Client: The target is the daunorubicin/doxorubicin resistance ATP-binding protein DrrA from Thermodesulfobacteriota: MDYVIEAENLRKTFGAFTAVDGITFRARRGECFGILGPNGAGKTSTIRMIYGFSPLSGGTLRVLGEDVTRRRSLRRVKYRIGVCQQDNNLDPELSVLQNLEVYASYFDIAAPKAAGRALELLRFIALENRRDTAVPELSGGLMRRLVLARALINEPDLLILDEPTTGLDPQ

The starting nanobody, numbered sequentially, is: DVQLVESGGGLVQPGGSLRLSCAASESIFKNRSKAWYRQGPGEQRELVAVIFGGGLTLYADSVKGRFTISRDNAKNMVYLLMSNLRPEDTAVYYCNRISGAPWGQGTQVTVSS

The two are predicted to dock like this:
């Protein structure tokens, strides 16, 4: 009964294109993200509505008990969610450490705190010794670890994994 | 008042087990992520395990397969079950949010052969 995401007739349109067409679902504690939406463009649009990067075109959406259509609630939810999307979206022009530091700025984390936080997370995922490595030099598994660290930079209460963490799964 | 109190540490032989506990007030427990950190002698504090509000858990590579983080919402408790302990696990262990401050006093775990 303890739902972290609740969507009812959720819609997203871009002009004449319908990306999400009236879907209804709920996610409980411990459920994998894979049950949250249709594949392709609809899945990406649904994820972006959940963490507040894209407004709904219709229906209702509650995340962590907050109605994300309300501006004040949206701000609270956005800062409490981390997302690991299927597409890594790492900046190939930036080092491992720089990718984390730049992302931290999007959450208004001051630069000294961002640097400390980024290094702490790199130690957590065992990538600190690669901190100055250019992203294209990383294996796919290491890239997924970096994406995980990036998703943790804002201290989330809910982590959404678009694909199960096969490259991150510990033994 | 926001209070996090760690307990359950002690002296143990290599290969042994301990369960650490973290008591939290209801005000900070609701759907919040919790984490265990540790700080060894002369070392920086490091994140070792996280449990999110949604129930997902993550572990540092150094403790995967040996440590289990869990929570009991009814008792406002977070636990760290440590098994197959090694001397390098010797540290003061802290319970907090992912990046949290302020820190409690922590609980000492010593693994000695």
């Amino acid at each position: 009964m303890d739902y972290v995401i609740e969507a009812e007739n959720l819609r997203k349109t871009f002009g004449a294109f319908t990306a999400v067409d009236g879907i209804t679902f709920r996610a409980r504690r411990g459920e994998c993200f894979g049950i949250l939406g249709p594949n392709g463009a609809g899945k990406t649009s649904t994820i972006r509505m959940i963490y507040g990067f894209s407004p709904l075109s219709g229906g209702t959406l509650r995340v962590l008990g907050e109605d994300v259509t309300r501006r004040r609630s949206l701000r609270r939810v956005k800062y409490r969610i981390g997302v690991c999307q299927q597409d890594n979206n790492l900046d190939p022009e930036l080092s491992v450490l720089q990718n984390l530091e730049v992302y931290a700025s999007y959450f208004d984390i001051a630069a000294p705190k961002a640097a400390g936080r980024a290094l702490e997370l790199l130690r957590f995922i065992a990538l600190e010794n690669r901190r100055d490595t250019a992203v294209p030099e990383l294996s796919g598994g290491l890239m997924r670890r970096l994406v995980l660290a990036r998703a943790l930079i804002n201290e989330p209460d809910l982590l959404i994994l678009d694909e199960p963490t096969t490259g991150l799964d510990p033994q | 008042d926001v209070q996090l109190v760690e307990s359950g540490g002690g002296l143990v032989q290599p290969g042994g087990s301990l369960r650490l506990s973290c008591a939290a007030s209801e005000s900070i427990f609701k759907n919040r992520s919790k984490a265990w950190y540790r700080q060894g002698p002369g070392e920086q504090r490091e994140l070792v395990a996280v449990i999110f509000g949604g129930g997902l858990t993550l572990y540092a590579d150094s403790v995967k397969g040996r440590f289990t983080i869990s929570r009991d919402n009814a008792k406002n408790m977070v636990y760290l079950l440590m098994s197959n302990l090694r001397p390098e696990d010797t540290a003061v262990y802290y319970c907090n949010r992912i990046s949290g401050a302020p820190w409690g006093q922590g609980t000492q775990v010593t693994v000695s052969s």

Consultant: All structures and binding effects here are computed predictions, not measurements.

Client: What does F52→A + R97→K do to the nanobody?

Consultant: Predicted affinity decreases sharply, and no reliable pose emerges. In the starting design, our reference, F52 in CDR2 rests against target L152, P156, D157 and L159, while R97 in CDR3 forms a salt bridge with target E155. Lysine keeps the charge but alanine removes the ring, so lost packing is the likelier cause, though neither replacement is tested alone.

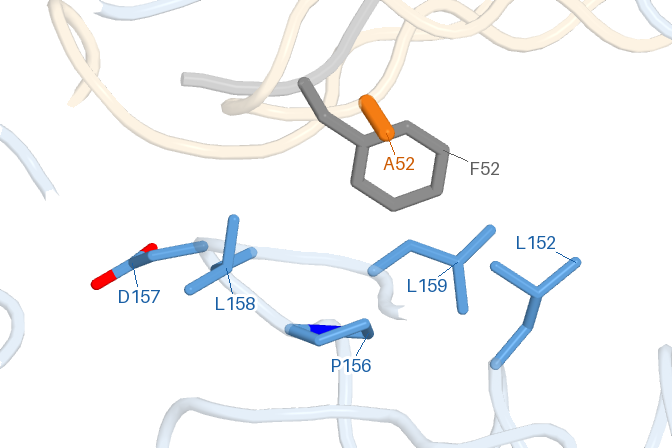
F52→A beside target L152, P156, D157 and L159, with the old side chain gray, the new one orange and target residues blue. Dashes in these pictures mark polar contacts in a single prediction; the description keeps to bonds found in a majority of the models.

Client: How about L56→F + L58→Y + I98→R + S99→W?

Consultant: This variant is a poorer predicted binder. In CDR2, F56 keeps leucine's contacts with target L159 and L161, while Y58 trades target L152 for I125. In CDR3, R98 gains a salt bridge to target E155 but loses a backbone hydrogen bond to R117, and W99 spreads from target R117 onto E120 and E155. These contacts do not explain the decline.

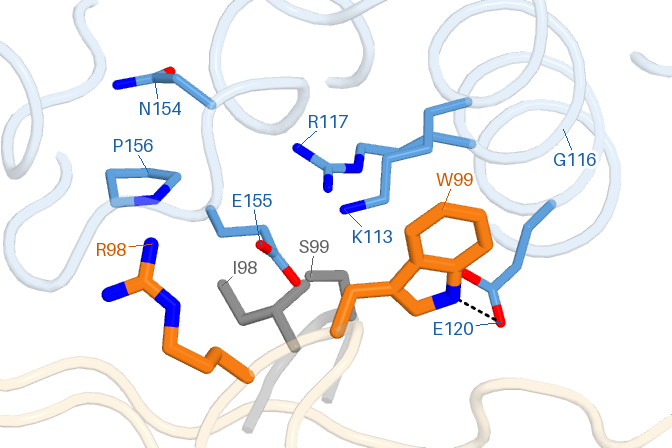
S99→W and I98→R near target R117, E120 and E155.

Client: And G53→N + L56→R?

Consultant: The pair is predicted to impair binding severely, leaving no trustworthy pose. The reference's G53 hydrogen-bonds through its backbone to target R29 and D157, and its L56 lies on the target's strand residues L159 and L161. A positive charge may suit those leucines badly, but asparagine could also be responsible.

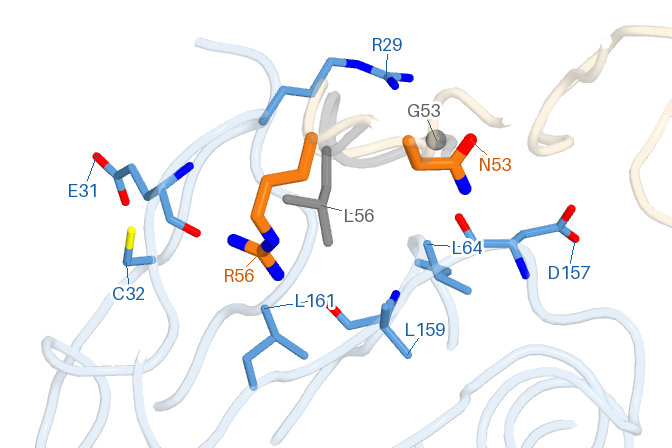
L56→R and G53→N laid onto the earlier design's pose, near target R29, D157, L159 and L161.

Client: What happens with G54→N + I98→R?

Consultant: Predicted affinity increases, making this the new reference. N54 in CDR2 keeps glycine's backbone bond to target G30, adds packing against C32 and L158, and hydrogen-bonds to the backbone of L159. R98 loses isoleucine's bond to target R117 and only grazes E155. Elsewhere, framework D61 gains a backbone bond to target F124. I suspect the asparagine helps, since an amide suits exposed strand backbone, but the pair shares the credit.

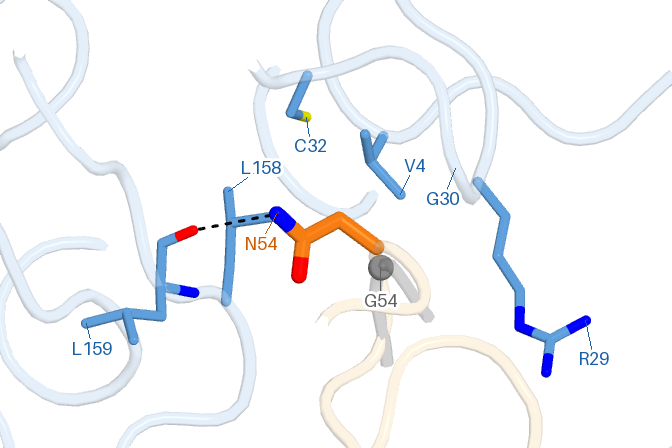
G54→N beside target G30, C32, L158 and L159.

Client: What about S33→M + N54→G?

Consultant: That gives a poorer predicted binder. S33 in CDR1 hydrogen-bonds to target P156 and D157, whereas methionine, lacking a hydroxyl, keeps only a backbone bond to D157. Glycine at 54 surrenders the bonds to target G30 and L159 and most of the packing. This fits a useful role for N54, although methionine's bulk may also hurt.

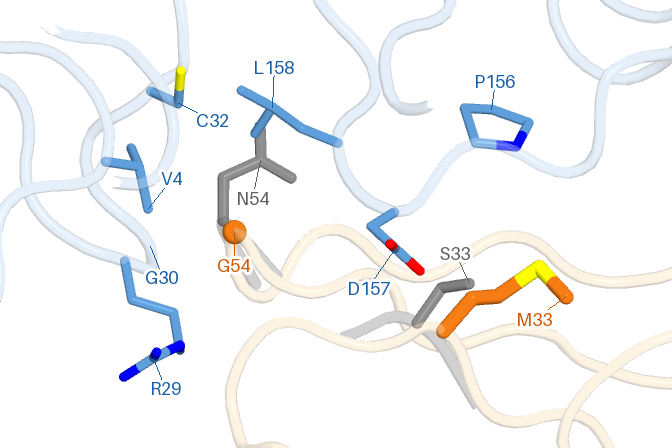
N54→G and S33→M near target G30, C32, P156, D157 and L158.

Client: How does F52→W + L58→F fare?

Consultant: Predicted affinity falls steeply, with no dependable pose to inspect. In the reference, F52 and L58 share target L152 and L159, and L58 also reaches F124 and L148. Enlarging both side chains may overcrowd this hydrophobic patch.

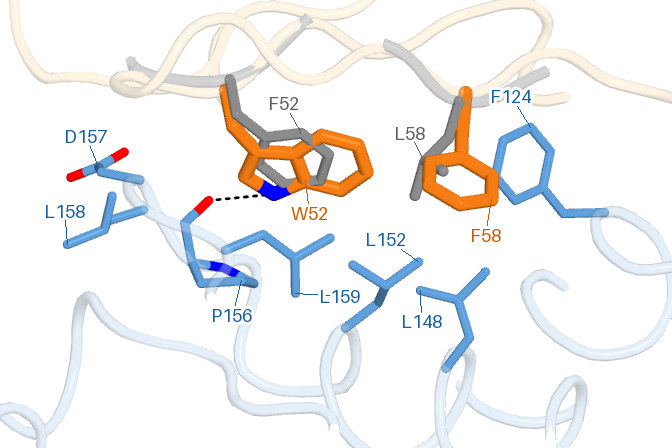
F52→W and L58→F among target F124, L148, L152 and L159.

Client: And L56→H + L58→Y?

Consultant: This is a much poorer predicted binder. H56 holds target L159 but loses leucine's contacts with F33 and L161, and Y58 loses target L152. The backbone bonds from N54 to target G30 and from D61 to target F124 also disappear, suggesting that the rings disturb how the nanobody sits.

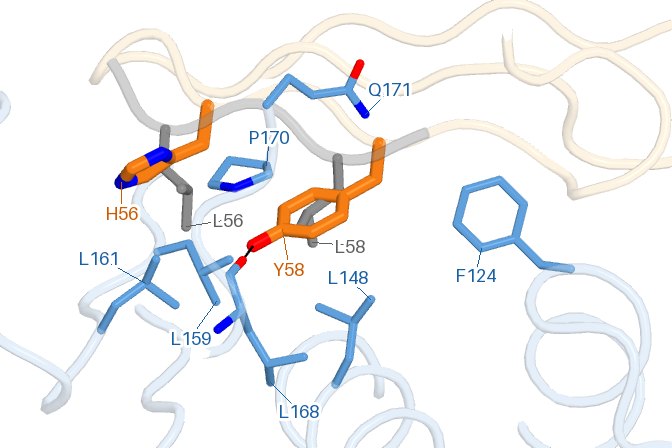
L58→Y and L56→H near target F124, L148, L159 and L161.

Client: What comes of R32→G + L56→Q + L58→A + G100→E?

Consultant: Together they are predicted to improve binding, and the variant becomes the reference. G32 in CDR1 gives up arginine's salt bridge with target D157 but ends its likely repulsion from target R80. Q56 still lies on target L159 and L161, while A58 retains only F124. E100 in CDR3 forms a salt bridge with the target's helix residue K113, where glycine had no stable contact. Charge matching may outweigh the lost packing, but no replacement is isolated.

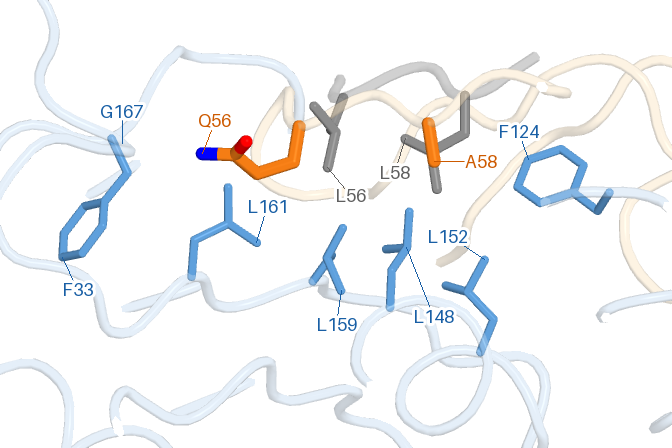
L58→A and L56→Q near target F124, L148, L152, L159 and L161.

Client: What does G53→L do alone?

Consultant: Predicted affinity increases, so it is carried into the reference. Leucine preserves glycine's backbone hydrogen bonds with target G30 and D157 and adds packing against V4, R29 and D157. It appears to fill unused space, covering valine and the nonpolar part of arginine's side chain. Here the gain belongs to a single replacement.

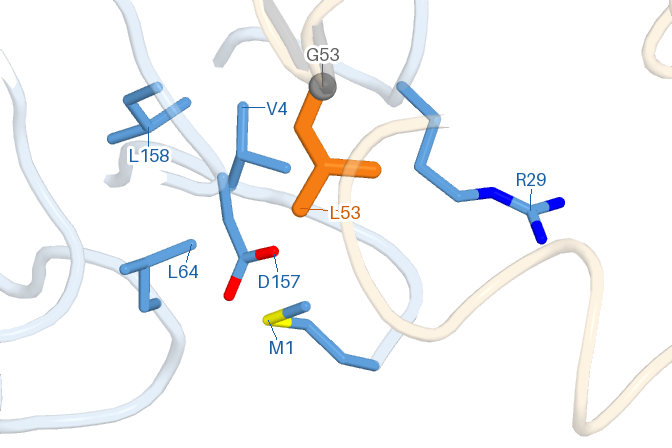
G53→L beside target V4, R29 and D157.

Client: And T57→V?

Consultant: Predicted affinity is essentially unchanged, and the reference keeps threonine. T57 in CDR2 only brushes target P170, and the similarly sized valine makes no lasting contact, so the hydroxyl seems to matter little.

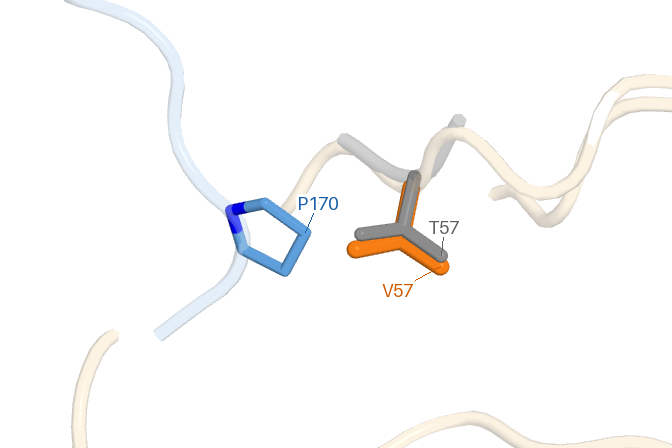
T57→V near target P170.

Client: How about L53→F + Y59→H + R97→D + S99→K?

Consultant: The combination is predicted to impair binding. F53 keeps the backbone bonds but exchanges target V4 for L64. H59, like tyrosine, remains marginal, and D97 loses arginine's faint contact with target D157. K99 replaces serine's hydrogen bonds to target E155 with a salt bridge to D157, while framework Q44 loses its bond to target R123. An aspartate near the acidic E155 and D157 loop may be unfavorable, but the blame cannot be separated.

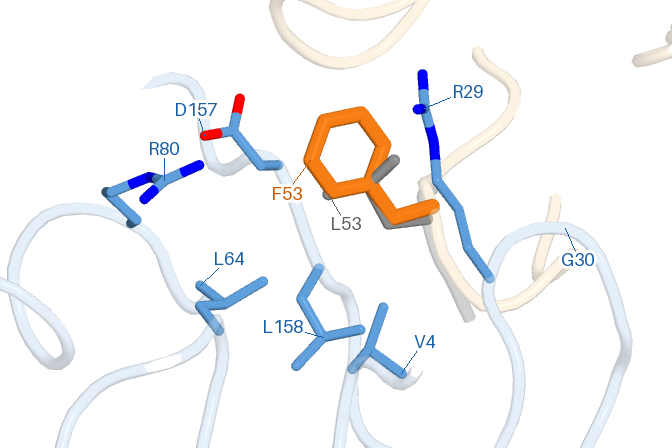
L53→F near target V4, R29, L64 and D157.

Client: What about Y59→V by itself?

Consultant: It is neither a better nor a poorer predicted binder, so the reference stands. Tyrosine and valine at this CDR2 position both just skim target F124, suggesting that the ring adds little.

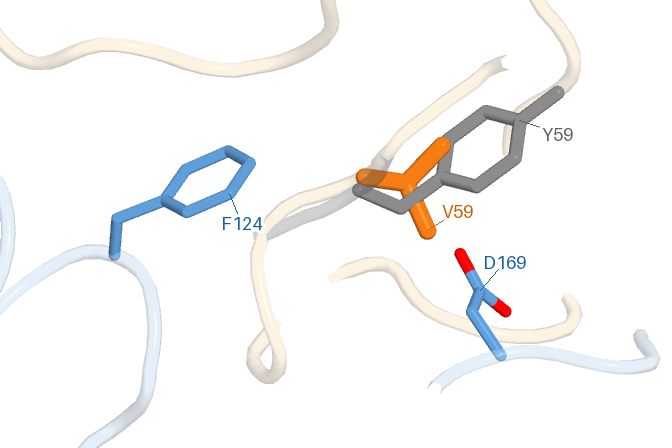
Y59→V near target F124 and D169.

Client: What is the effect of K30→E + N54→E?

Consultant: Predicted affinity decreases. Reversing the charge at 30 in CDR1 removes a likely repulsion from target R29 and allows a backbone bond to it, but sacrifices the salt bridge with target D2. E54 keeps asparagine's bond to the backbone of target L159, yet puts a charge against F33, L158 and L159. The neighboring F52 and Q56 also lose some packing. Either glutamate could account for the decline.

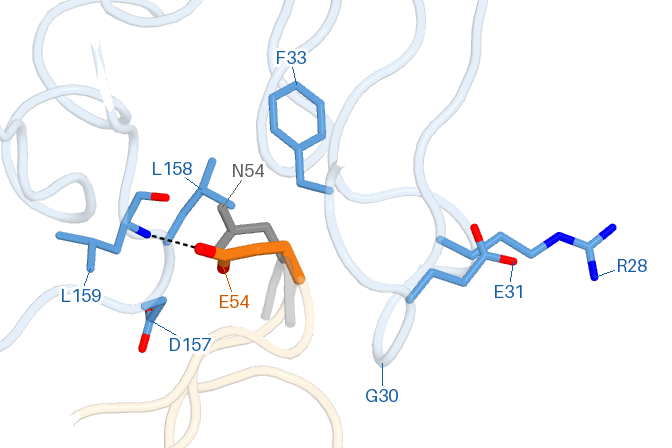
N54→E beside target F33, L158 and L159.

Client: And G32→H + S33→A?

Consultant: Predicted binding stays about level, and neither is kept. H32 hydrogen-bonds to and rests on target D157, which glycine hardly reaches. A33 loses serine's bond to target P156 but keeps the backbone bond and packing with D157. The effects may cancel, or both may be small.

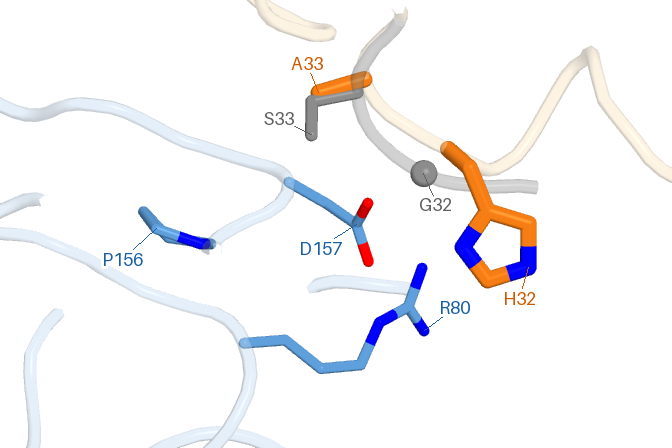
S33→A and G32→H near target R80, P156 and D157.

Client: How does S99→R fare?

Consultant: Predicted affinity hardly moves, and serine stays. Arginine keeps the backbone bond to target E155 and swaps serine's side-chain bond for packing and a salt bridge with target E120. That looks like an even trade, perhaps because water competes for such charged groups.

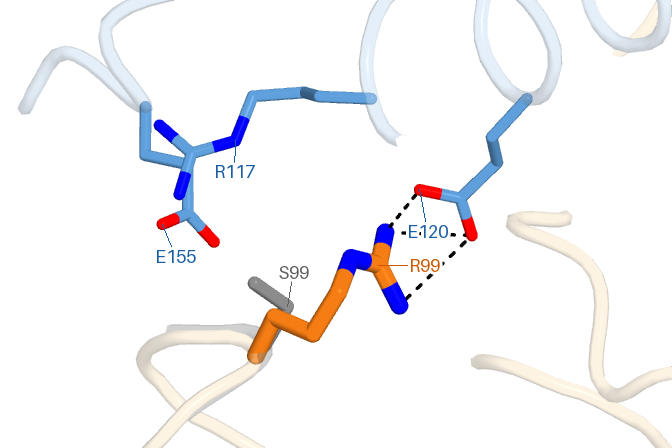
S99→R near target R117, E120 and E155.

Client: Which design is best overall?

Consultant: The one carrying R32→G + G53→L + G54→N + L56→Q + L58→A + I98→R + G100→E. It is a far better predicted binder than the start, with a confidently modelled interface: DVQLVESGGGLVQPGGSLRLSCAASESIFKNGSKAWYRQGPGEQRELVAVIFLNGQTAYADSVKGRFTISRDNAKNMVYLLMSNLRPEDTAVYYCNRRSEAPWGQGTQVTVSS

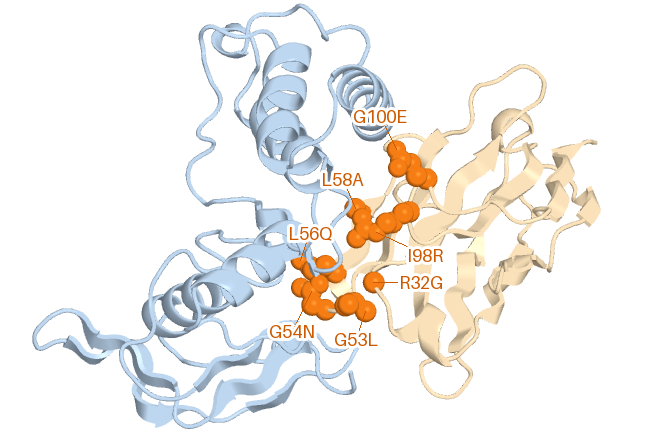
The whole final complex, with the target pale blue, the nanobody pale orange and side chains that differ from the start as orange spheres.

Client: So what does this target want from a binder?

Consultant: The predictions favor a CDR2 fitted closely along the target's D157 to L161 stretch. That means phenylalanine at 52 against target L152, P156 and L159, leucine at 53 over target V4 and R29, and a neutral amide at 54 bonding to the backbone of target L159. Glutamine at 56 and alanine at 58 are accommodated, while framework L47, A60 and D61 engage target F124.

Around this core, they favor a small residue at 33 and complementary charges: K30 with target D2, D61 with target R145, and E100 with target K113. Serine or arginine serves at 99 beside target E155, and 57 and 59 tolerate valine.

They disfavor alanine or tryptophan at 52, rings at 56 and 58, arginine at 56, and glutamate at 30 and 54. Those warnings all come from combined replacements, so they are less certain than the predicted benefit of leucine at 53.